# Designing an antibody against a rubrerythrin domain

A phenylalanine sits beside a glutamate on a helix of the target, a rubrerythrin diiron-binding domain-containing protein from Actinomycetota. All structures and outcomes here reflect a prediction model's view of the interface, not laboratory measurements.

Target: MMLVEQAYCDALRIAFEFEHNGEVFYRQLIDKVTDPFAKKVLVFLADEEVEHTRKIVAFNDHLLGNGDFDIATECSLDLTDRIQKLVEDRMKSTEKGVEPLADDIDIYDIALTMETRSYELYEKALEEAEDERVETFFRFMVAEEQQHYDLLANSKKYLTDPAYYFAEYGGWIFG

Starting antibody Fv: VH: QVQLQESGPGLVAPSQSLSITCTVSGFYIFLTAMNWVRQPPGKGLEWLGMIWLPRTKYYNSALKSRLSISKDNSKSQVFLKMNSLHTDDTARYYCARVFFDGIDYWGQGTTVTVSS VL: DIVLTQSPASLSASVGETVTITCRASGNRIVKLAWYQQKQGKSPQLLVYYAIILADGVPSRFSGSGSGTQYSLKINSLQPDDFGSYYCQHAEYPSTFGGGTKLEIK

Backbone model:
């Protein structure tokens, strides 16, 4: 059983609070967009916040000796594939020339701001981490939040220029 | 439970300095931005400054030369210092936590009166 | 620094009415706009952040909106507990507050 610094537990508690409120945040935005793809992106991100809260709890329990946390399974890189599928399903179902709604674009700007705050939270926690398991977990979370940001940024660009920007950025790796 | 409690001098003479301590419980202040806000009697809210990390600080532009904000993560405390006090600095001073670019928790505030 | 101009400065209304309070930003559109309620003798409480998102526990009869540089807080079906002062905030740093709107019972 490894001893856990109080600072790591406190950081995970803040992270849990952030991700839980992040789910509520995304669920509120779903009702404010009209574009069906924007709704799907926001639903996807809300579900990602729920998965993040589960991982935070499981990792905190692991640090306290109360369970296993398999880093190789839990911190996998499958998010890129799931995002690509979401984007590909949109491209199949949407005719070219659909005009974006100005309000939907404003909603993306709000979401991008929130994802920037999530990225900064984990980046700062990572900078202070000295335990290898904690570094690995927070590095994974930083990469996840970067991909959420890129999904939102590319989705915004797709609404305004679908042929150009998704082709260039649809496979962006986190990092 | 999240709690923020300000402790200050109450009465201070003009030209002297003000020091207020905000003691926090129920969350880890290292990863959260902390703000200071004041409210003169019968008037509106005035933002004073913020601290997130030791080198990440912002101050009200008009008051910047007189303000200093710092924090001690190990004691869960945030500090406000204001120099060269004027009677116009009489106000209720709040510390506050920022979450998602909104202030979601406020202390009760402490009243500081600047008078001869 | 961004200047936030709130209007009206004061407003009288009856329980059950719907009121709208506005906040106009100098300069460009802002994303990080918050609304606060302050009851007399109490600390402010967050109502809305990012212009349109309700804070936890805030009743759905409150709503925020914004277009261009103008932002609004709407209160449907006023309750006795809603009377007090309301402030908008530009939550970029350096931050600023609006001058406030006092909502009084008629």
């Amino acid at each position: 059983m490894m001893l856990v610094e109080q600072a790591y537990c406190d950081a995970l508690r803040i992270a849990f609070e952030f991700e839980h409120n992040g789910e509520v945040f995304y669920r509120q935005l779903i009702d404010k967009v009209t574009d069906p793809f924007a709704k799907k992106v926001l639903v996807f991100l809300a579900d990602e916040e729920v998965e993040h809260t589960r991982k935070i709890v499981a990792f905190n329990d692991h640090l306290l000796g109360n369970g296993d946390f398999d880093i190789a399974t839990e911190c996998s890189l499958d998010l890129t594939d799931r995002i690509q599928k979401l984007v590909e399903d949109r491209m199949k179902s949407t005719e070219k020339g659909v005009e974006p709604l100005a309000d939907d674009i404003d909603i993306y700007d709000i979401a991008l701001t929130m994802e920037t705050r999530s990225y900064e939270l984990y980046e700062k926690a990572l900078e202070e981490a000295e335990d290898e398991r904690v570094e690995t977990f927070f590095r994974f979370m930083v990469a996840e939040e970067q991909q959420h940001y890129d999904l939102l940024a590319n989705s915004k660009k797709y609404l305004t220029d679908p042929a150009y920007y998704f082709a260039e950025y649809g496979g962006w790796i986190f990092g | 439970q999240v709690q923020l409690q300000e402790s200050g001098p109450g009465l201070v003479a003009p030209s002297q300095s003000l020091s207020i301590t905000c003691t926090v419980s129920g969350f880890y202040i290292f990863l959260t931005a902390m703000n200071w806000v004041r409210q003169p009697p019968g008037k509106g809210l005035e933002w004073l400054g913020m601290i997130w990390l030791p080198r990440t600080k912002y101050y009200n532009s008009a008051l910047k030369s007189r303000l200093s904000i710092s924090k001690d993560n190990s004691k869960s405390q945030v500090f406000l210092k204001m120099n060269s006090l004027h009677t116009d600095d009489t106000a209720r001073y709040y510390c506050a936590r920022v979450f998602f670019d909104g202030i979601d928790y406020w202390g009760q505030g402490t009243t500081v009166t600047v008078s001869s | 620094d961004i200047v936030l101009t709130q209007s009206p400065a004061s407003l009288s209304a009856s329980v059950g009415e719907t009121v709208t309070i506005t906040c106009r930003a100098s300069g460009n559109r802002i994303v990080k706009l918050a609304w606060y309620q302050q009851k007399q003798g109490k600390s402010p409480q967050l109502l809305v952040y990012y212009a349109i998102i309700l804070a936890d526990g805030v009743p759905s009869r409150f709503s925020g909106s914004g277009s261009g540089t103008q932002y609004s807080l709407k209160i449907n079906s006023l309750q006795p507990d809603d009377f007090g002062s309301y402030y908008c905030q530009h939550a970029e740093y350096p931050s600023t507050f609006g001058g406030g709107t006092k909502l009084e019972i008629k």

Numbering is sequential along each chain. Antibody residues are marked VH or VL; unmarked residues are the target's. Each trial modifies the parent, the best design so far.

## The central helices and their rim

Trial 1. VH Phe27 grazes Ile14, and VH Arg97 forms a salt bridge with Glu17. What follows from changing VH phenylalanine 27 to tyrosine and VH arginine 97 to lysine?

Result: Computed binding goes down sharply. VH Tyr27 packs against Ile14, but VH Lys97 has no steady partner. Lysine keeps the charge yet probably lacks arginine's reach.

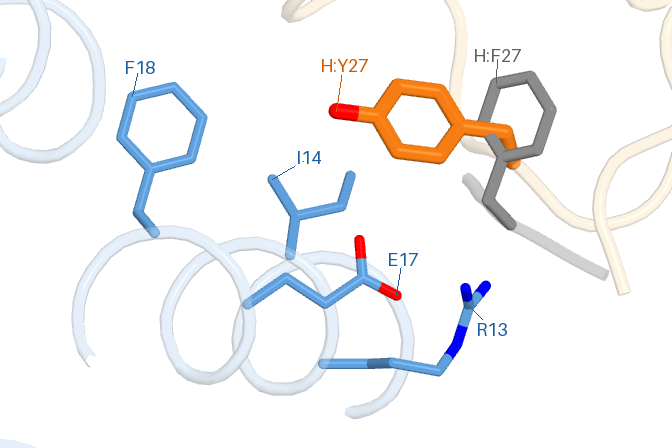
VH phenylalanine 27 to tyrosine near Ile14 and Glu17, with the old side chain gray, the new orange and the target blue. Here and below, any dashes link polar atoms that lie close in one sampled model; the discussion ignores those that don't recur across predictions.

Trial 2. VH Phe100 contacts Phe18, Asn21, Gly22 and Met114; VL Tyr50 contacts Phe25, Ile110, Thr113 and Met114. What about VH phenylalanine 100 to histidine, VL tyrosine 50 to leucine and, beside Ile14, VH phenylalanine 27 to isoleucine?

Result: This is a far poorer predicted binder, with no reliable pose. The largely hydrophobic center may need both original rings.

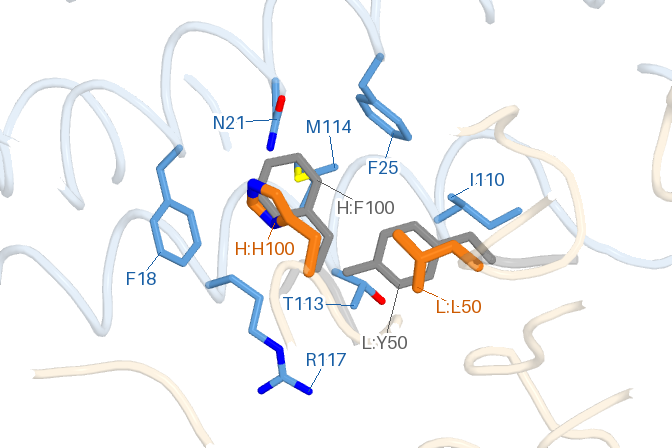
VH phenylalanine 100 to histidine and VL tyrosine 50 to leucine, near Phe18, Phe25 and Met114.

Trial 3. VH Leu31 nestles among Ala11, Ile14, Leu121, Lys124 and Ala125. VL Val31 touches Ile110, and VL Leu54 makes a backbone hydrogen bond to Gln28. How do VH leucine 31 to aspartate, VL valine 31 to histidine and VL leucine 54 to threonine fare?

Result: They are predicted to impair binding severely. The antibody docks differently, with VH Asp31 against Phe16 and VL Thr54 disengaged. A charge probably cannot occupy the VH leucine's mostly nonpolar niche.

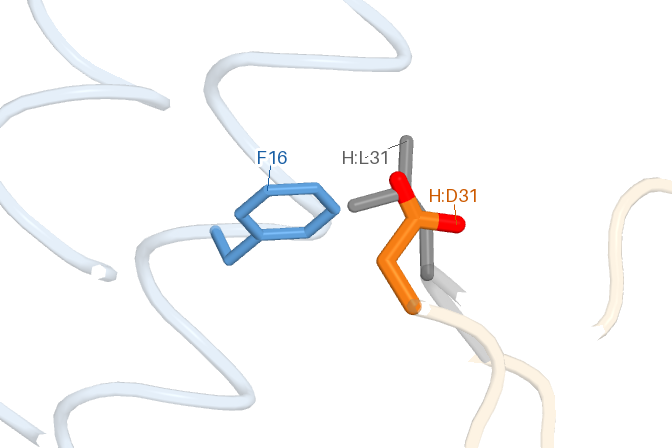
VH leucine 31 to aspartate near Phe16, with the old binder overlaid on the new pose.

Trial 4. VH Phe27 skims Ile14, while VL Ile53 touches Phe25, Gln28 and Leu29. What comes of VH phenylalanine 27 to valine and VL isoleucine 53 to valine?

Result: Computed binding goes up, and both substitutions enter the parent. VH Val27 packs against Ile14, and VL Val53 keeps only Phe25. Compact side chains may seat better, though either could be responsible.

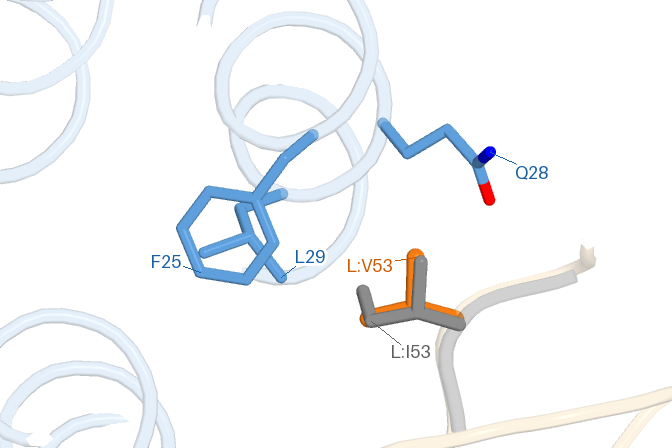
VL isoleucine 53 to valine near Phe25, Gln28 and Leu29.

## The acidic edges and aromatic center

Trial 5. VH Phe30 rests on Glu128, VL Arg29 pairs with Asp106, and VL Val53 touches Phe25. What happens with VH phenylalanine 30 to lysine, VL arginine 29 to lysine and VL valine 53 to asparagine?

Result: The set is computed to be highly unfavorable, and no dependable pose emerges. A weakened salt bridge or a polar group beside Phe25 could contribute.

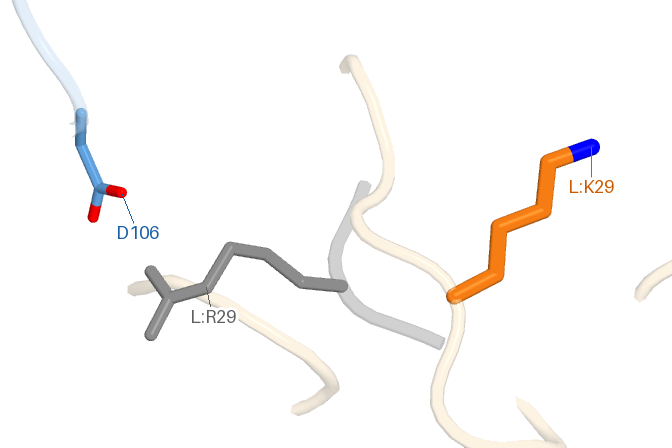
VL arginine 29 to lysine near Asp106, with the variant overlaid on the parent's pose.

Trial 6. VH Tyr28 lies against Asp10, and VH Phe30 against Glu128. What is the effect of VH tyrosine 28 to proline and VH phenylalanine 30 to serine?

Result: The pair is predicted to be neutral, so the parent stays. VH Pro28 touches Asp10 and Ile14, while VH Ser30 only brushes Lys124 and Glu128. Either both rings are dispensable or a gain offsets a loss.

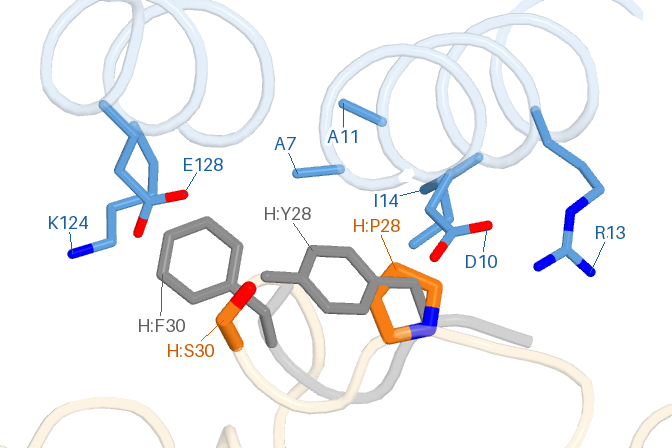
VH tyrosine 28 to proline and VH phenylalanine 30 to serine, near Asp10, Ile14 and Glu128.

Trial 7. VH Phe100 and VL Tyr50 flank Met114, and VL Val31 touches Ile110. What about VH phenylalanine 100 to leucine, VL valine 31 to isoleucine and VL tyrosine 50 to proline?

Result: Computed binding drops steeply. VH Leu100 contacts Met114 and Arg117 but leaves Phe18, Asn21 and Gly22. VL Pro50 loses Thr113, which VL Ile31 picks up. The smaller replacements for the rings probably underfill the center.

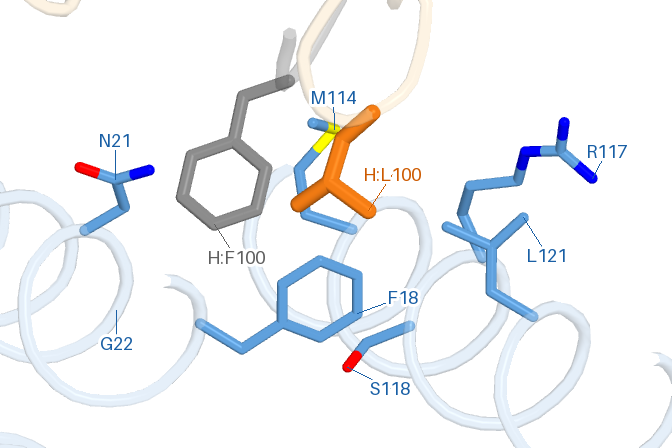
VH phenylalanine 100 to leucine near Phe18, Met114 and Arg117.

Trial 8. VH Phe30 touches Glu128, VH Asp101 pairs with Arg117, and VL Tyr50 covers the Phe25 patch. How do VH phenylalanine 30 to tryptophan, VH aspartate 101 to asparagine and VL tyrosine 50 to glutamate fare?

Result: They are predicted to be strongly deleterious, leaving the pose uncertain. Plausible causes are neutralizing Arg117's partner and placing a charge against hydrophobic residues.

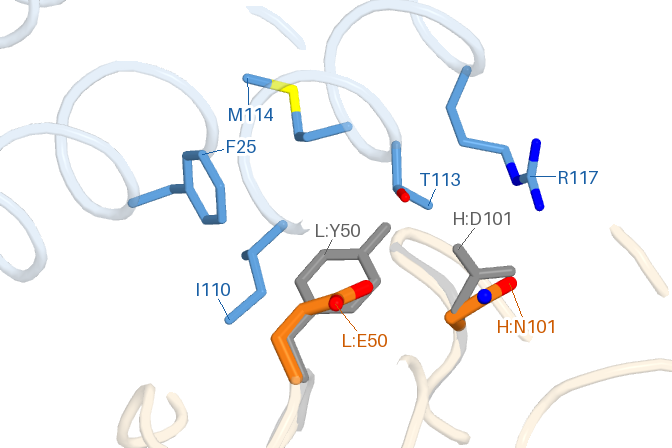
VL tyrosine 50 to glutamate and VH aspartate 101 to asparagine near Phe25 and Arg117, overlaid on the parent's pose.

## Around Ile14 and Asp106

Trial 9. VH Tyr28 touches Asp10, VH Phe99 lies across Glu17, Phe18 and Asn21, and VL Arg29 pairs with Asp106. What follows from VH tyrosine 28 to arginine, VH phenylalanine 99 to tryptophan and VL arginine 29 to histidine?

Result: The variant is a much poorer predicted binder. VH Arg28 forms a salt bridge with Asp10 but approaches the like-charged Arg13. VH Trp99 trades Asn21 for Ile14, and VL His29 loses steady contact. Repulsion and the lost bridge may outweigh the new one.

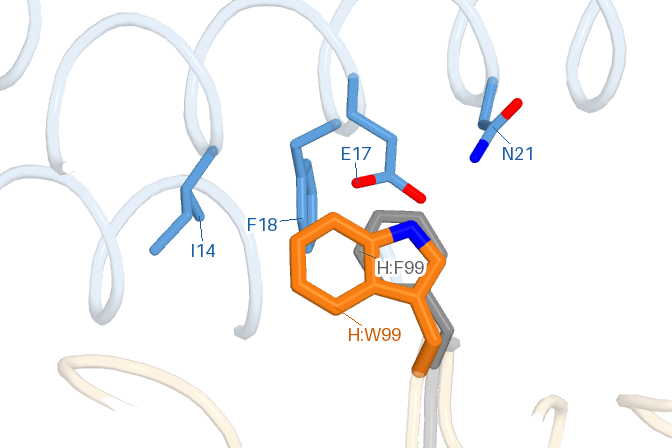
VH phenylalanine 99 to tryptophan near Ile14, Glu17, Phe18 and Asn21.

Trial 10. VH Val27 packs against Ile14, VH Thr32 grazes it, and VH Leu53 touches Lys124. What comes of VH valine 27 to phenylalanine, VH threonine 32 to phenylalanine and VH leucine 53 to lysine?

Result: Computed binding goes down. VH Phe32 reaches Ile14 and Phe18, but VH Phe27 only skims Ile14 and VH Leu31 loses Ala11. Crowding may be responsible, or the charge of VH Lys53 against Lys124.

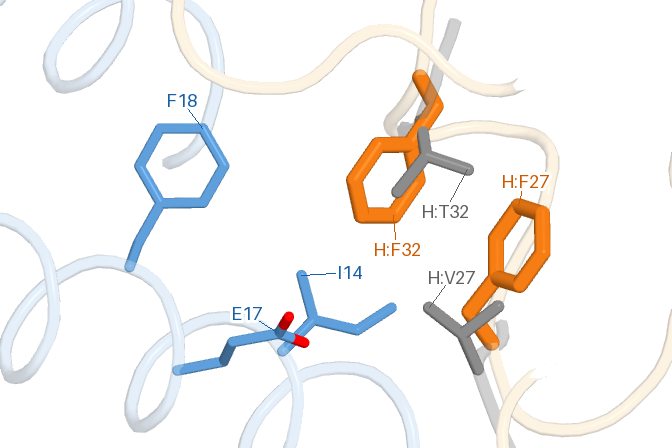
VH threonine 32 to phenylalanine and VH valine 27 to phenylalanine, near Ile14 and Phe18.

Trial 11. VL Arg29 pairs with Asp106, and VL Val31 rests on Ile110. What about VL arginine 29 to asparagine with VL valine 31 to phenylalanine?

Result: This is predicted to impair binding greatly. The pose shifts, VL Asn29 has no steady partner, and VL Phe31 meets Asp109 and Ile110. A short, neutral amide probably cannot serve this acidic edge, and the ring may displace the loop.

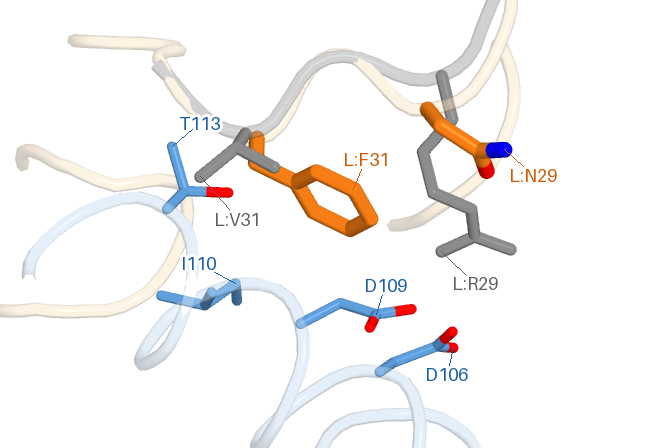
VL valine 31 to phenylalanine and VL arginine 29 to asparagine near Asp106 and Ile110, with the old binder overlaid on the new pose.

Trial 12. VH Tyr28 touches Asp10, VH Phe99 spans Glu17, Phe18 and Asn21, and VL Leu54 makes its backbone hydrogen bond to Gln28. What happens with VH tyrosine 28 to proline, VH phenylalanine 99 to methionine and VL leucine 54 to tyrosine?

Result: Together they are predicted to improve binding, and all enter the parent. VH Pro28 contacts Asp10, Arg13 and Ile14, VH Met99 keeps Glu17 and Phe18, and VL Tyr54 adds packing against Gln28. VL Lys32 also moves clear of the like-charged Arg117. Flexible methionine and the extra packing may improve the fit, but no substitution is isolated.

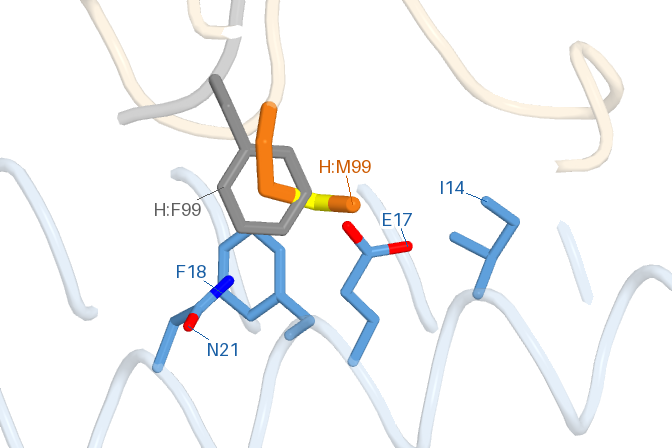
VH phenylalanine 99 to methionine near Glu17, Phe18 and Asn21.

## The flanks and the Phe25 patch

Trial 13. VH Leu53 touches Lys124, and VL Val31 touches Ile110 and Thr113. How do VH leucine 53 to methionine and VL valine 31 to histidine fare?

Result: Computed binding is essentially unchanged, and the parent stays. VH Met53 adds Glu128, while VL His31 contacts Asp109 instead. This tolerance suggests that histidine was not the main problem in trial 3.

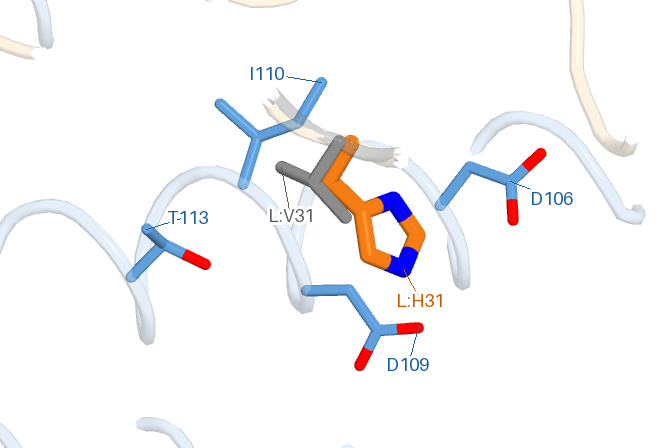
VL valine 31 to histidine near Asp109, Ile110 and Thr113.

Trial 14. VH Pro28 contacts Asp10, Arg13 and Ile14, VH Met99 contacts Glu17 and Phe18, and VL Val53 contacts Phe25. What follows from VH proline 28 to tyrosine, VH methionine 99 to phenylalanine and VL valine 53 to isoleucine?

Result: These reversions are computed to be very unfavorable. VH Phe99 regains Asn21, VL Ile53 regains Gln28 and Leu29, and VH Tyr28 hydrogen-bonds to Arg13. However, VH Gly26 loses its backbone hydrogen bond to Arg13, and VH Thr32 loses Ile14. Larger side chains may keep this VH loop from settling.

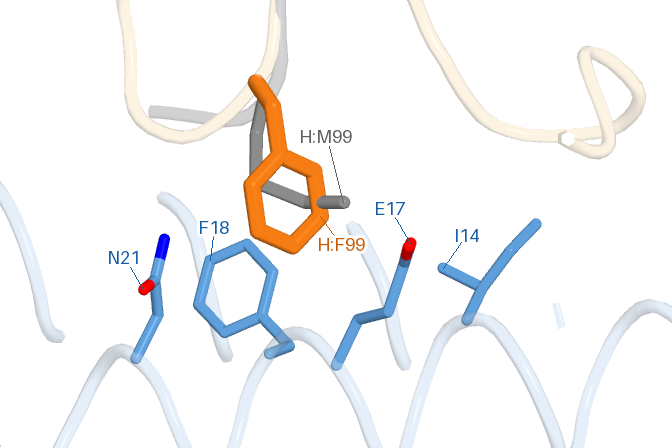
VH methionine 99 to phenylalanine near Glu17, Phe18 and Asn21.

Trial 15. VL Arg29 pairs with Asp106 and Asp109, VL Val53 touches Phe25, and VL Tyr54 holds Gln28. What about VL arginine 29 to lysine, VL valine 53 to serine and VL tyrosine 54 to leucine?

Result: Computed binding falls sharply, with no trustworthy pose. As in trial 5, lysine at VL 29 accompanies a polar residue at VL 53, so their effects cannot be separated.

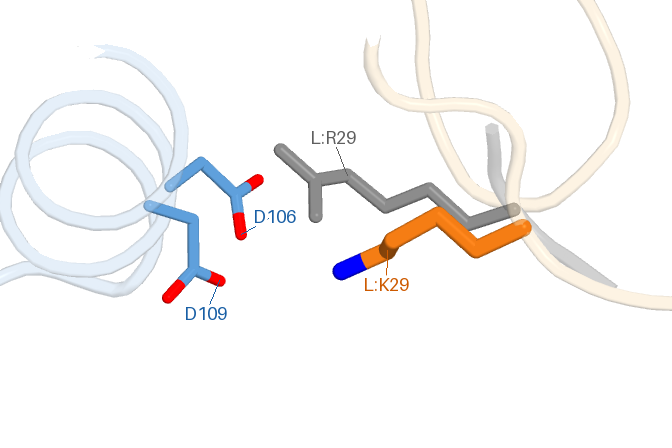
VL arginine 29 to lysine near Asp106 and Asp109, overlaid on the parent's pose.

## The whole interface

The best design comes from trial 12 and is a far better predicted binder than the start. It carries VH Val27, VH Pro28, VH Met99, VL Val53 and VL Tyr54.

Final Fv: VH: QVQLQESGPGLVAPSQSLSITCTVSGVPIFLTAMNWVRQPPGKGLEWLGMIWLPRTKYYNSALKSRLSISKDNSKSQVFLKMNSLHTDDTARYYCARVMFDGIDYWGQGTTVTVSS VL: DIVLTQSPASLSASVGETVTITCRASGNRIVKLAWYQQKQGKSPQLLVYYAIVYADGVPSRFSGSGSGTQYSLKINSLQPDDFGSYYCQHAEYPSTFGGGTKLEIK

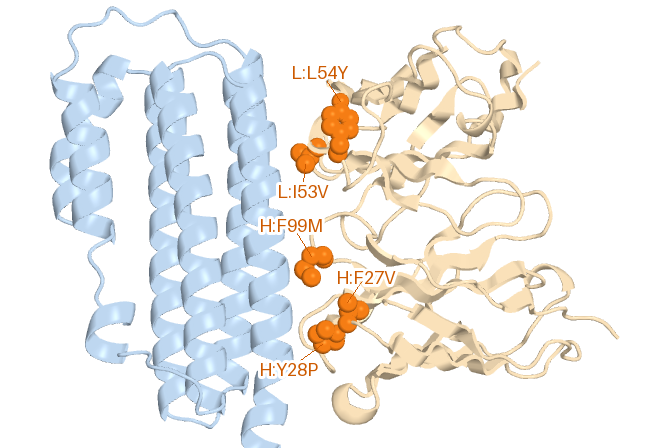
The final complex, with the target pale blue, the binder pale orange and side chains that differ from the start as orange spheres.

The predictions favor aromatic VH Phe100 and VL Tyr50 over the hydrophobic center, with nonpolar VH Leu31 beside Leu121. Around these, they favor salt bridges from VH Arg97 to Glu17, VH Asp101 to Arg117, and VL Arg29 to Asp106 and Asp109. They also favor compact VH Val27 and VH Pro28 near Ile14, flexible VH Met99 beside Phe18, small nonpolar VL Val53 on Phe25, and aromatic VL Tyr54 against Gln28.

Because substitutions always came in groups, each preference is an inference. The predictions argue against putting charges on hydrophobic patches, shrinking the central rings, replacing the salt-bridging arginines even with lysine, and adding bulk merely to gain contacts.